Researcher: The target is the metallothiol transferase FosB from Staphylococcus epidermidis: MIKGINHITYSVSNIAKSIEFYRDILGADILVEGETSAYFNLGGIWLALNEEKNIPRSEIKYSYTHIAFTISDNDFEDWYIWLKENEVNILEGRDRDIRDKKSIYFTDLDGHKLELHTGSLEDRLSYYKEAKPHMNFYI

The starting nanobody, numbered sequentially along its chain, is: EVQLVESGGGLVQPGRSLTLSCAASGFLSRLDYVGWYRQAPGKQRELVAAIFRRSTMYADSVKGRFTISRDNAKNSIYLQMNSLRPEDTALYYCAAGKGFPSGDYWGQGTQVTVSS

The predicted pose of the binder on its target:
Amino acid sequence: MIKGINHITYSVSNIAKSIEFYRDILGADILVEGETSAYFNLGGIWLALNEEKNIPRSEIKYSYTHIAFTISDNDFEDWYIWLKENEVNILEGRDRDIRDKKSIYFTDLDGHKLELHTGSLEDRLSYYKEAKPHMNFYI
Amino acid sequence: EVQLVESGGGLVQPGRSLTLSCAASGFLSRLDYVGWYRQAPGKQRELVAAIFRRSTMYADSVKGRFTISRDNAKNSIYLQMNSLRPEDTALYYCAAGKGFPSGDYWGQGTQVTVSS
């Protein structure tokens, strides 16, 4: 039986700059630092960075693929200001209903898409069961 | 536990400078986050300046005029405020904590009034 997420690995073009981004902007706790790699605790998830210089990265912008982390609703505006003032690449979000809860979509230095989200799966299911009865719900 | 006490507020004329100090009663060096917030009458508290680890931010309204610093040896947090404007009039709070963006510890505030 799969018991959960063991870790997430990102390929980064510059390990030192990516350590600064995840540690000092996102507040990840560094656990291990090597010459071309780093391990973090980010929100209870093992995040691994591995340096890979000079590989193509332009294709990543065409994908909706992302990782979402939870923040409290009370912290949303402070996170938005923080990311903006630290010149993080904040993406234009999708059209949202108020019941979708709030999100900030952004990228790291290499274009990996990240989200800070104030809602839960339970919030989304409650909304969708009312508003989108055409979908199949198994929960 | 950490207690924070602000000082250095007062009445100043527009264009002048003021330095706010925040004394911590505990080990400030154990806290990665320090920040200054302000609240004008009838408005929400806003983040003015912050340090988290090696990252620093300033609100757009104060960039180039205000400077946050921390001195762990003196258990103190500072806000240097230059070129003060009437719009900077507010109650200023220092905050500190282990994580961002919420401070675990808050001061009671010091009043800054910018008026002719």

Modeller: Every structure and binding outcome here comes from computation, not from measurement.

Researcher: What happens with binder substitutions Phe52 to Met and Arg54 to Tyr, both in CDR2?

Modeller: Computed binding goes down sharply. Phe52 lay against target Asp24, Gly27 and Trp82, while Arg54 touched that aspartate near target Arg23. This candidate cannot be placed reliably, so its contacts are unknown, though losing the ring beside Trp82 may matter.

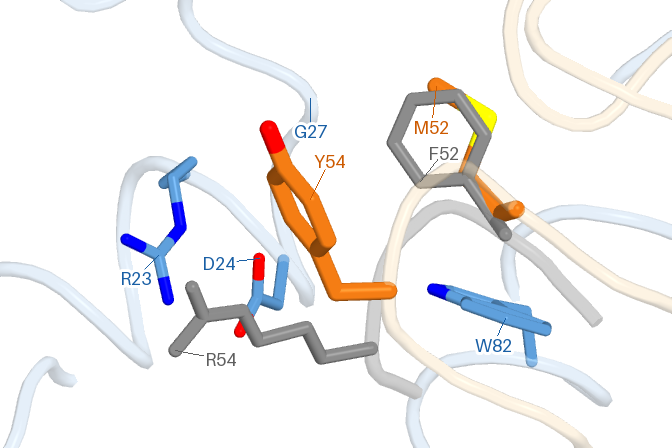
Phe52 to Met and Arg54 to Tyr with target Arg23, Asp24 and Trp82; old side chains are gray, new ones orange and target residues blue. Dashes in these pictures mark polar contacts in a single prediction; the text follows the consensus of the predictions, so the two can differ.

Researcher: And Phe52 to Val with Arg53 to Lys?

Modeller: Computed binding goes far down, with no dependable pose. Binder Arg53 hydrogen-bonded to the backbone of target Arg23 and Ala28 and formed a salt bridge with Asp29. Lysine keeps the charge but may not span those partners, and valine is much smaller than phenylalanine. Either could be responsible.

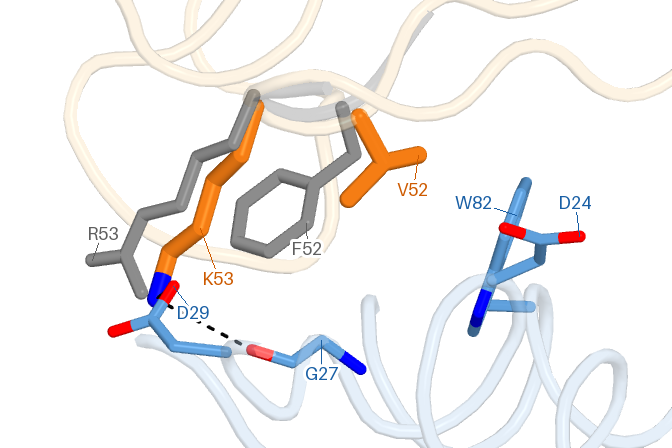
Phe52 to Val and Arg53 to Lys, the old binder overlaid on the new pose, with target Asp24, Gly27, Asp29 and Trp82.

Researcher: What about Met57 to Arg in CDR2 and Ser102 to Arg in CDR3?

Modeller: That sends computed binding steeply down. Arg57 keeps methionine's contacts with target Trp82 and Glu85 and adds Ile81, while Arg102 turns a hydrogen bond with target Asp75 into a salt bridge. These contacts look favorable and do not explain the loss.

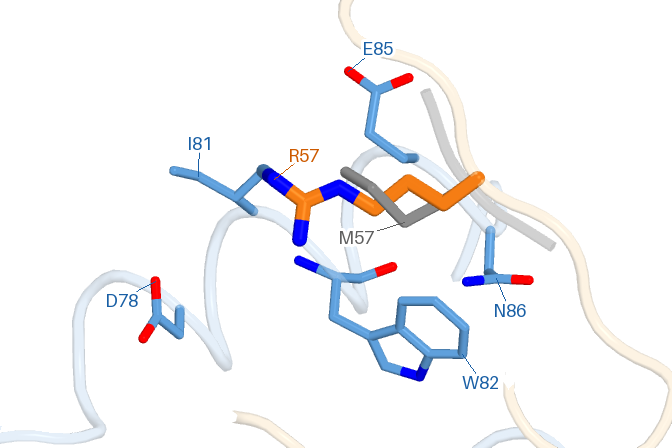
Met57 to Arg with target Ile81, Trp82 and Glu85.

Researcher: Suppose Arg53 to Lys comes with Met57 to Asn.

Modeller: Computed binding again goes far down, and the placement is uncertain. Besides altering Arg53, this candidate puts a short polar side chain where methionine rested on target Trp82 and Glu85, possibly giving up nonpolar packing.

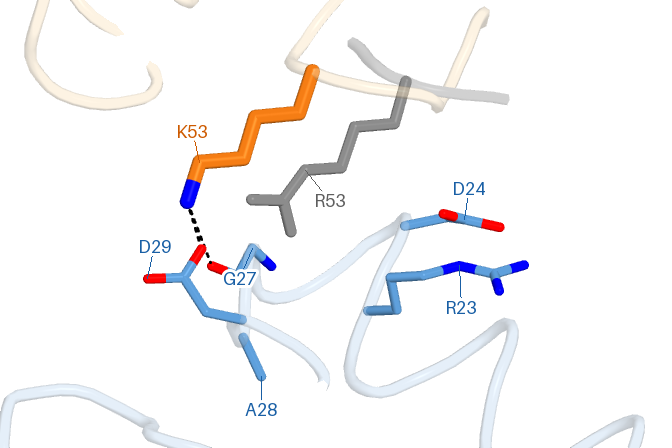
Arg53 to Lys with target Arg23, Ala28 and Asp29.

Researcher: How do Ala50 to Phe and Met57 to Ser fare in CDR2?

Modeller: Computed binding goes down heavily, so the starting sequence remains the working design. Ala50 only grazed target Trp82. A phenyl ring might crowd that spot, and serine lacks methionine's reach, but there is no trustworthy pose to check.

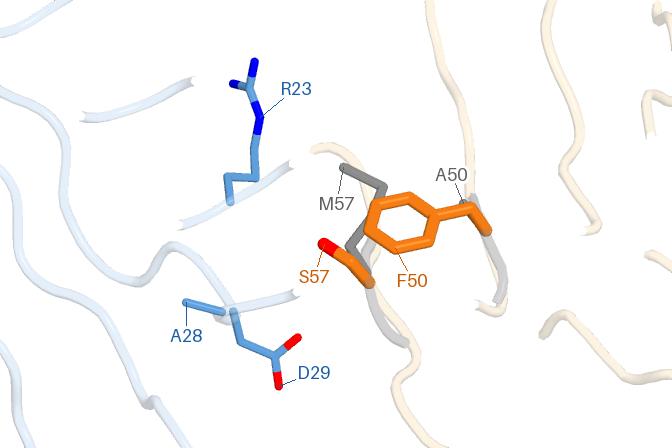
Ala50 to Phe and Met57 to Ser, the old binder overlaid on the new pose, with target Arg23, Ala28 and Asp29.

Researcher: What about Tyr33 to Leu in CDR1, with Phe52 to Trp and Ser55 to Asn in CDR2?

Modeller: Computed binding goes up slightly, making this the working design. The larger Trp52 keeps target Gly27 and Trp82, leaves Asp24, and reaches Leu26 and Trp79. Asn55 stays against Trp82 and trades serine's hydrogen bond to the target's Asp24 backbone for one to Asn86. Position 33 has no lasting contact either way. Elsewhere, binder Leu47 meets target Asp78, and binder Pro101 loses Trp79. No single substitution can take the credit.

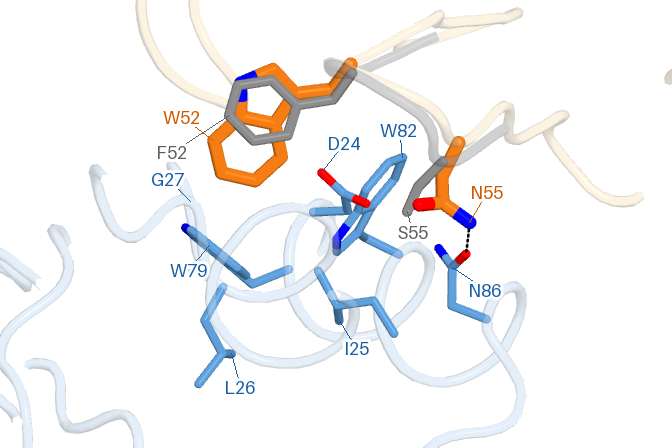
Phe52 to Trp and Ser55 to Asn with target Asp24, Leu26, Trp79, Trp82 and Asn86.

Researcher: From there, what do Trp52 to Met and Lys98 to Arg do?

Modeller: They take computed binding far down, leaving no credible pose. Lys98, in CDR3, had no steady contact, so I suspect the loss of the aromatic ring against target Trp79 and Trp82.

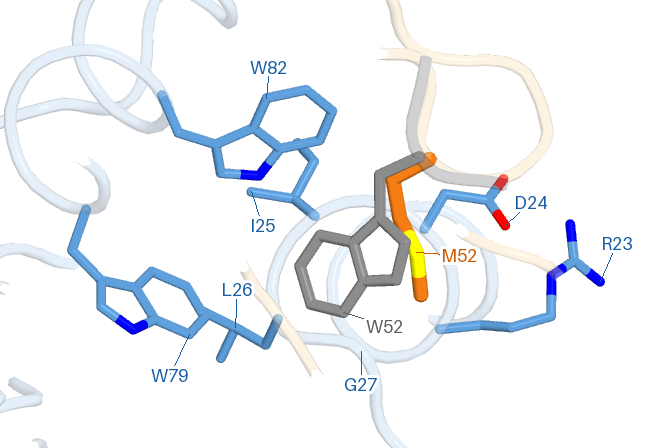
Trp52 to Met with target Leu26, Gly27, Trp79 and Trp82.

Researcher: And Arg53 to Thr, Arg54 to Tyr and Thr56 to Phe together?

Modeller: Computed binding goes down sharply, and the new contacts cannot be trusted. Threonine cannot replace Arg53's salt bridge to target Asp29. The two new rings may also fit poorly, including at position 56, which only brushed target Trp82.

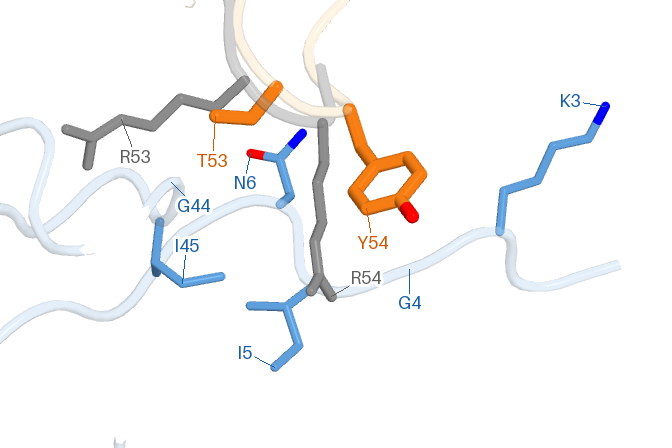
Arg53 to Thr and Arg54 to Tyr, the old binder overlaid on the new pose, with target Lys3, Ile5, Asn6 and Ile45.

Researcher: What about Arg30 to Glu in CDR1 with Arg54 to Asn?

Modeller: Computed binding stays about level, so neither is kept. Asn54 removes a positive charge near target Arg23 and hydrogen-bonds to Asp24, but binder Leu47 loses target Asp78. Position 30 makes no steady contact before or after.

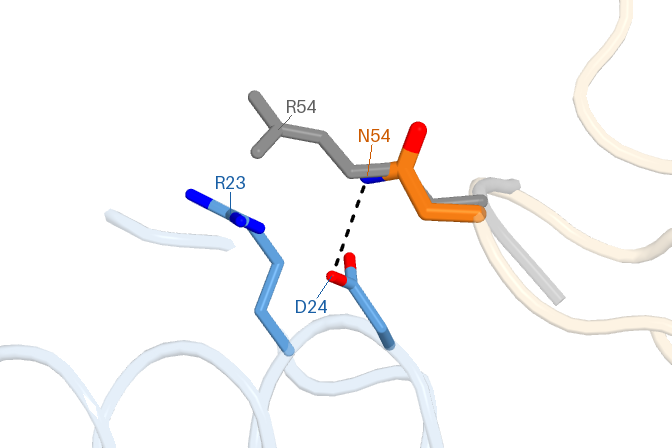
Arg54 to Asn with target Arg23 and Asp24.

Researcher: And Leu31 to Phe in CDR1 with Arg54 to Asn?

Modeller: Computed binding goes up, and this candidate becomes the working design. Asn54 again replaces the like-charge pairing with a hydrogen bond to target Asp24, and this time Leu47 keeps its contact. Neither leucine nor phenylalanine at 31 touches the target steadily. Since both candidates carry Asn54, their difference may reflect an indirect effect of CDR1.

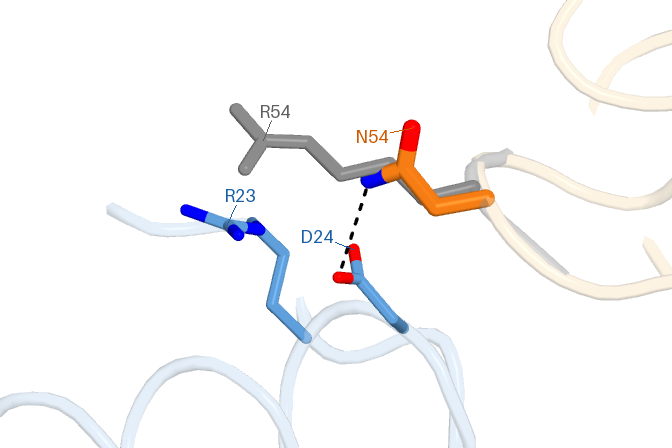
Arg54 to Asn with target Arg23 and Asp24.

Researcher: What follows from Trp52 to Phe and Asn54 to Arg?

Modeller: Computed binding is essentially unchanged, and the working design stands. Phe52 gives up target Leu26 and Trp79 for Asp24, while Arg54 loses the hydrogen bond and sits near target Arg23 again. Binder Pro101 regains Trp79, which might compensate in part.

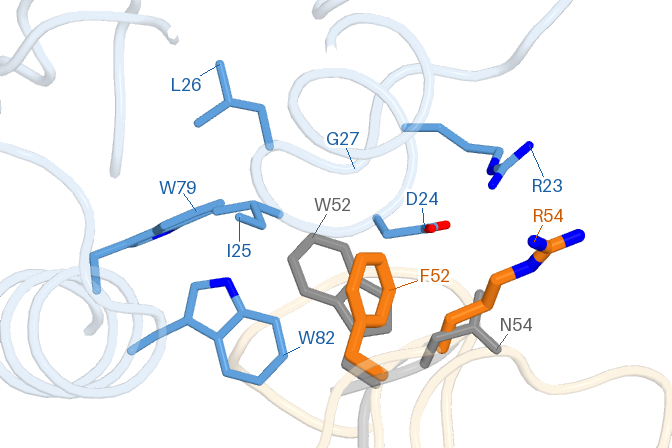
Trp52 to Phe and Asn54 to Arg with target Arg23, Asp24, Trp79 and Trp82.

Researcher: Take Asn55 to Leu, Met57 to Phe and, in CDR3, Gly103 to Ala.

Modeller: Computed binding goes a long way down, with no settled pose. Asn55 lay against target Trp82 and Asn86, and Met57 against Ile81, Trp82 and Glu85, while Gly103 had no stable contact. Leucine removes a polar group, and a rigid ring may fit less readily than flexible methionine.

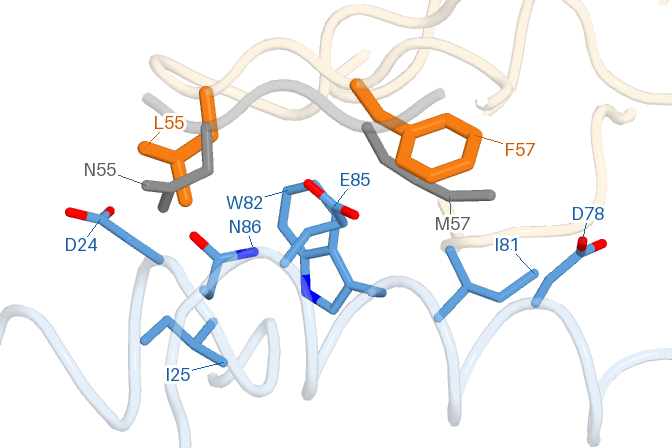
Asn55 to Leu and Met57 to Phe with target Ile81, Trp82, Glu85 and Asn86.

Researcher: How about Arg53 to Tyr and Tyr58 to Met in CDR2?

Modeller: Computed binding goes down steeply, and the binder's position is unresolved. Tyr58 only skimmed target Ile81 and Glu85, so the likelier cause is losing Arg53's backbone hydrogen bonds and its pairing with target Asp29.

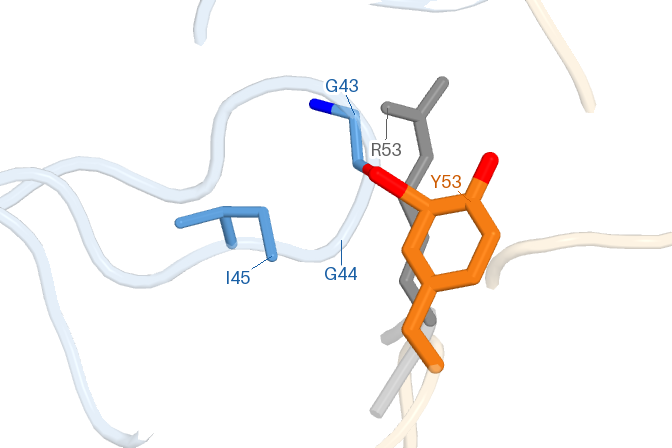
Arg53 to Tyr, the old binder overlaid on the new pose, with target Gly43, Gly44 and Ile45.

Researcher: And Met57 to Tyr with Lys98 to His?

Modeller: Computed binding goes down. Tyr57 keeps target Ile81 and Trp82 and gains a hydrogen bond to Asp78, but loses Glu85. Position 98 still has no steady contact, while binder Asp32 now sits near target Asp29. That repulsion and the lost packing may outweigh the new bond.

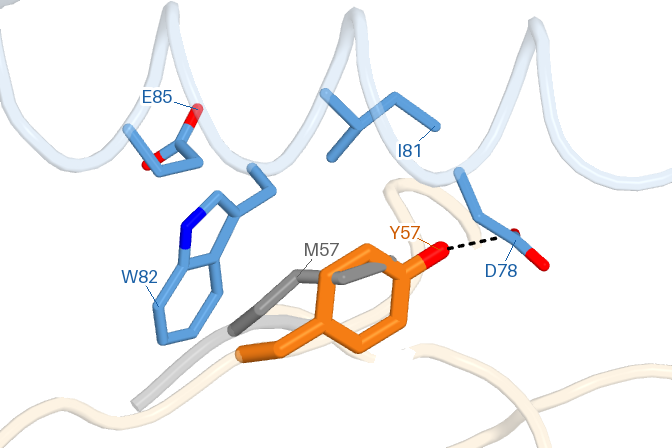
Met57 to Tyr with target Asp78, Ile81, Trp82 and Glu85.

Researcher: What do Asn55 to Thr and Met57 to Phe give?

Modeller: Computed binding goes far down, without a reliable pose, so the working design stays. Threonine may not reach target Asn86, and phenylalanine may not follow the helix surface as methionine did. The effects cannot be separated.

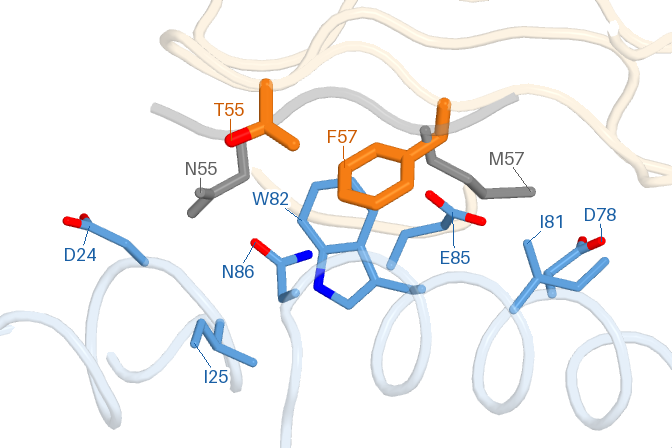
Asn55 to Thr and Met57 to Phe with target Ile81, Trp82, Glu85 and Asn86.

Researcher: What about Trp52 to Phe with Tyr58 to Asn?

Modeller: Computed binding goes up, and both substitutions are kept. Phe52 holds target Gly27 and Trp82 but drops Leu26 and Trp79. Asn58, like tyrosine, only grazes target Ile81 and Glu85. The contacts do not account for the gain.

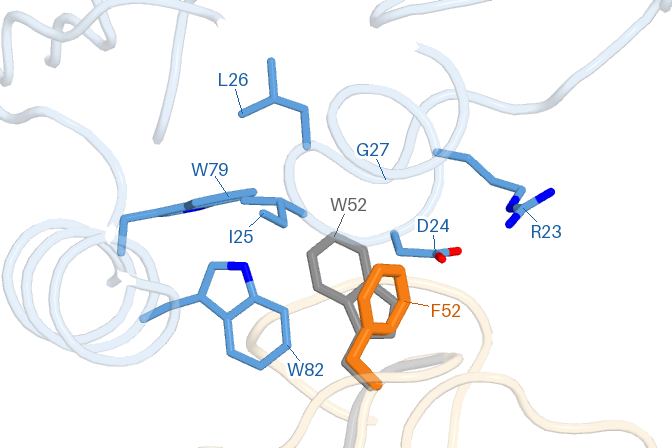
Trp52 to Phe with target Leu26, Gly27, Trp79 and Trp82.

Researcher: Which design is best overall?

Modeller: That one, with computed binding far above the start. It carries Leu31 to Phe, Tyr33 to Leu, Arg54 to Asn, Ser55 to Asn and Tyr58 to Asn, with Phe52 restored: EVQLVESGGGLVQPGRSLTLSCAASGFLSRFDLVGWYRQAPGKQRELVAAIFRNNTMNADSVKGRFTISRDNAKNSIYLQMNSLRPEDTALYYCAAGKGFPSGDYWGQGTQVTVSS

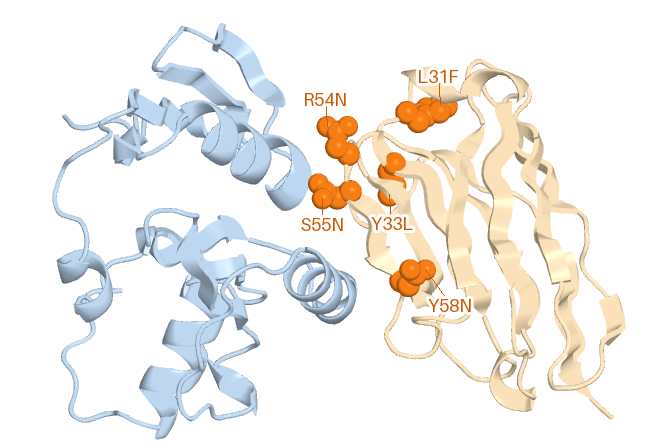
The final complex, target pale blue and binder pale orange, with side chains that differ from the start as orange spheres.

Researcher: So what does this target want from a binder?

Modeller: The predictions favor an interface centered on CDR2. That means an aromatic ring at 52 against target Gly27 and Trp82, arginine at 53 linking target Asp29 to nearby backbone, and flexible methionine at 57 along target Ile81, Trp82 and Glu85. Asparagines at 54 and 55 offer hydrogen bonds to target Asp24 and Asn86, though arginine at 54 is tolerated. In CDR3, Phe100 and Pro101 cover target Asp78 and Trp79, while framework Asp60 and Lys63 pair with target Lys84 and Glu85.

They disfavor methionine or valine at 52 and every replacement tried at 53 or 57, even ones that add contacts. Because substitutions always come in groups here, each of these preferences remains an inference.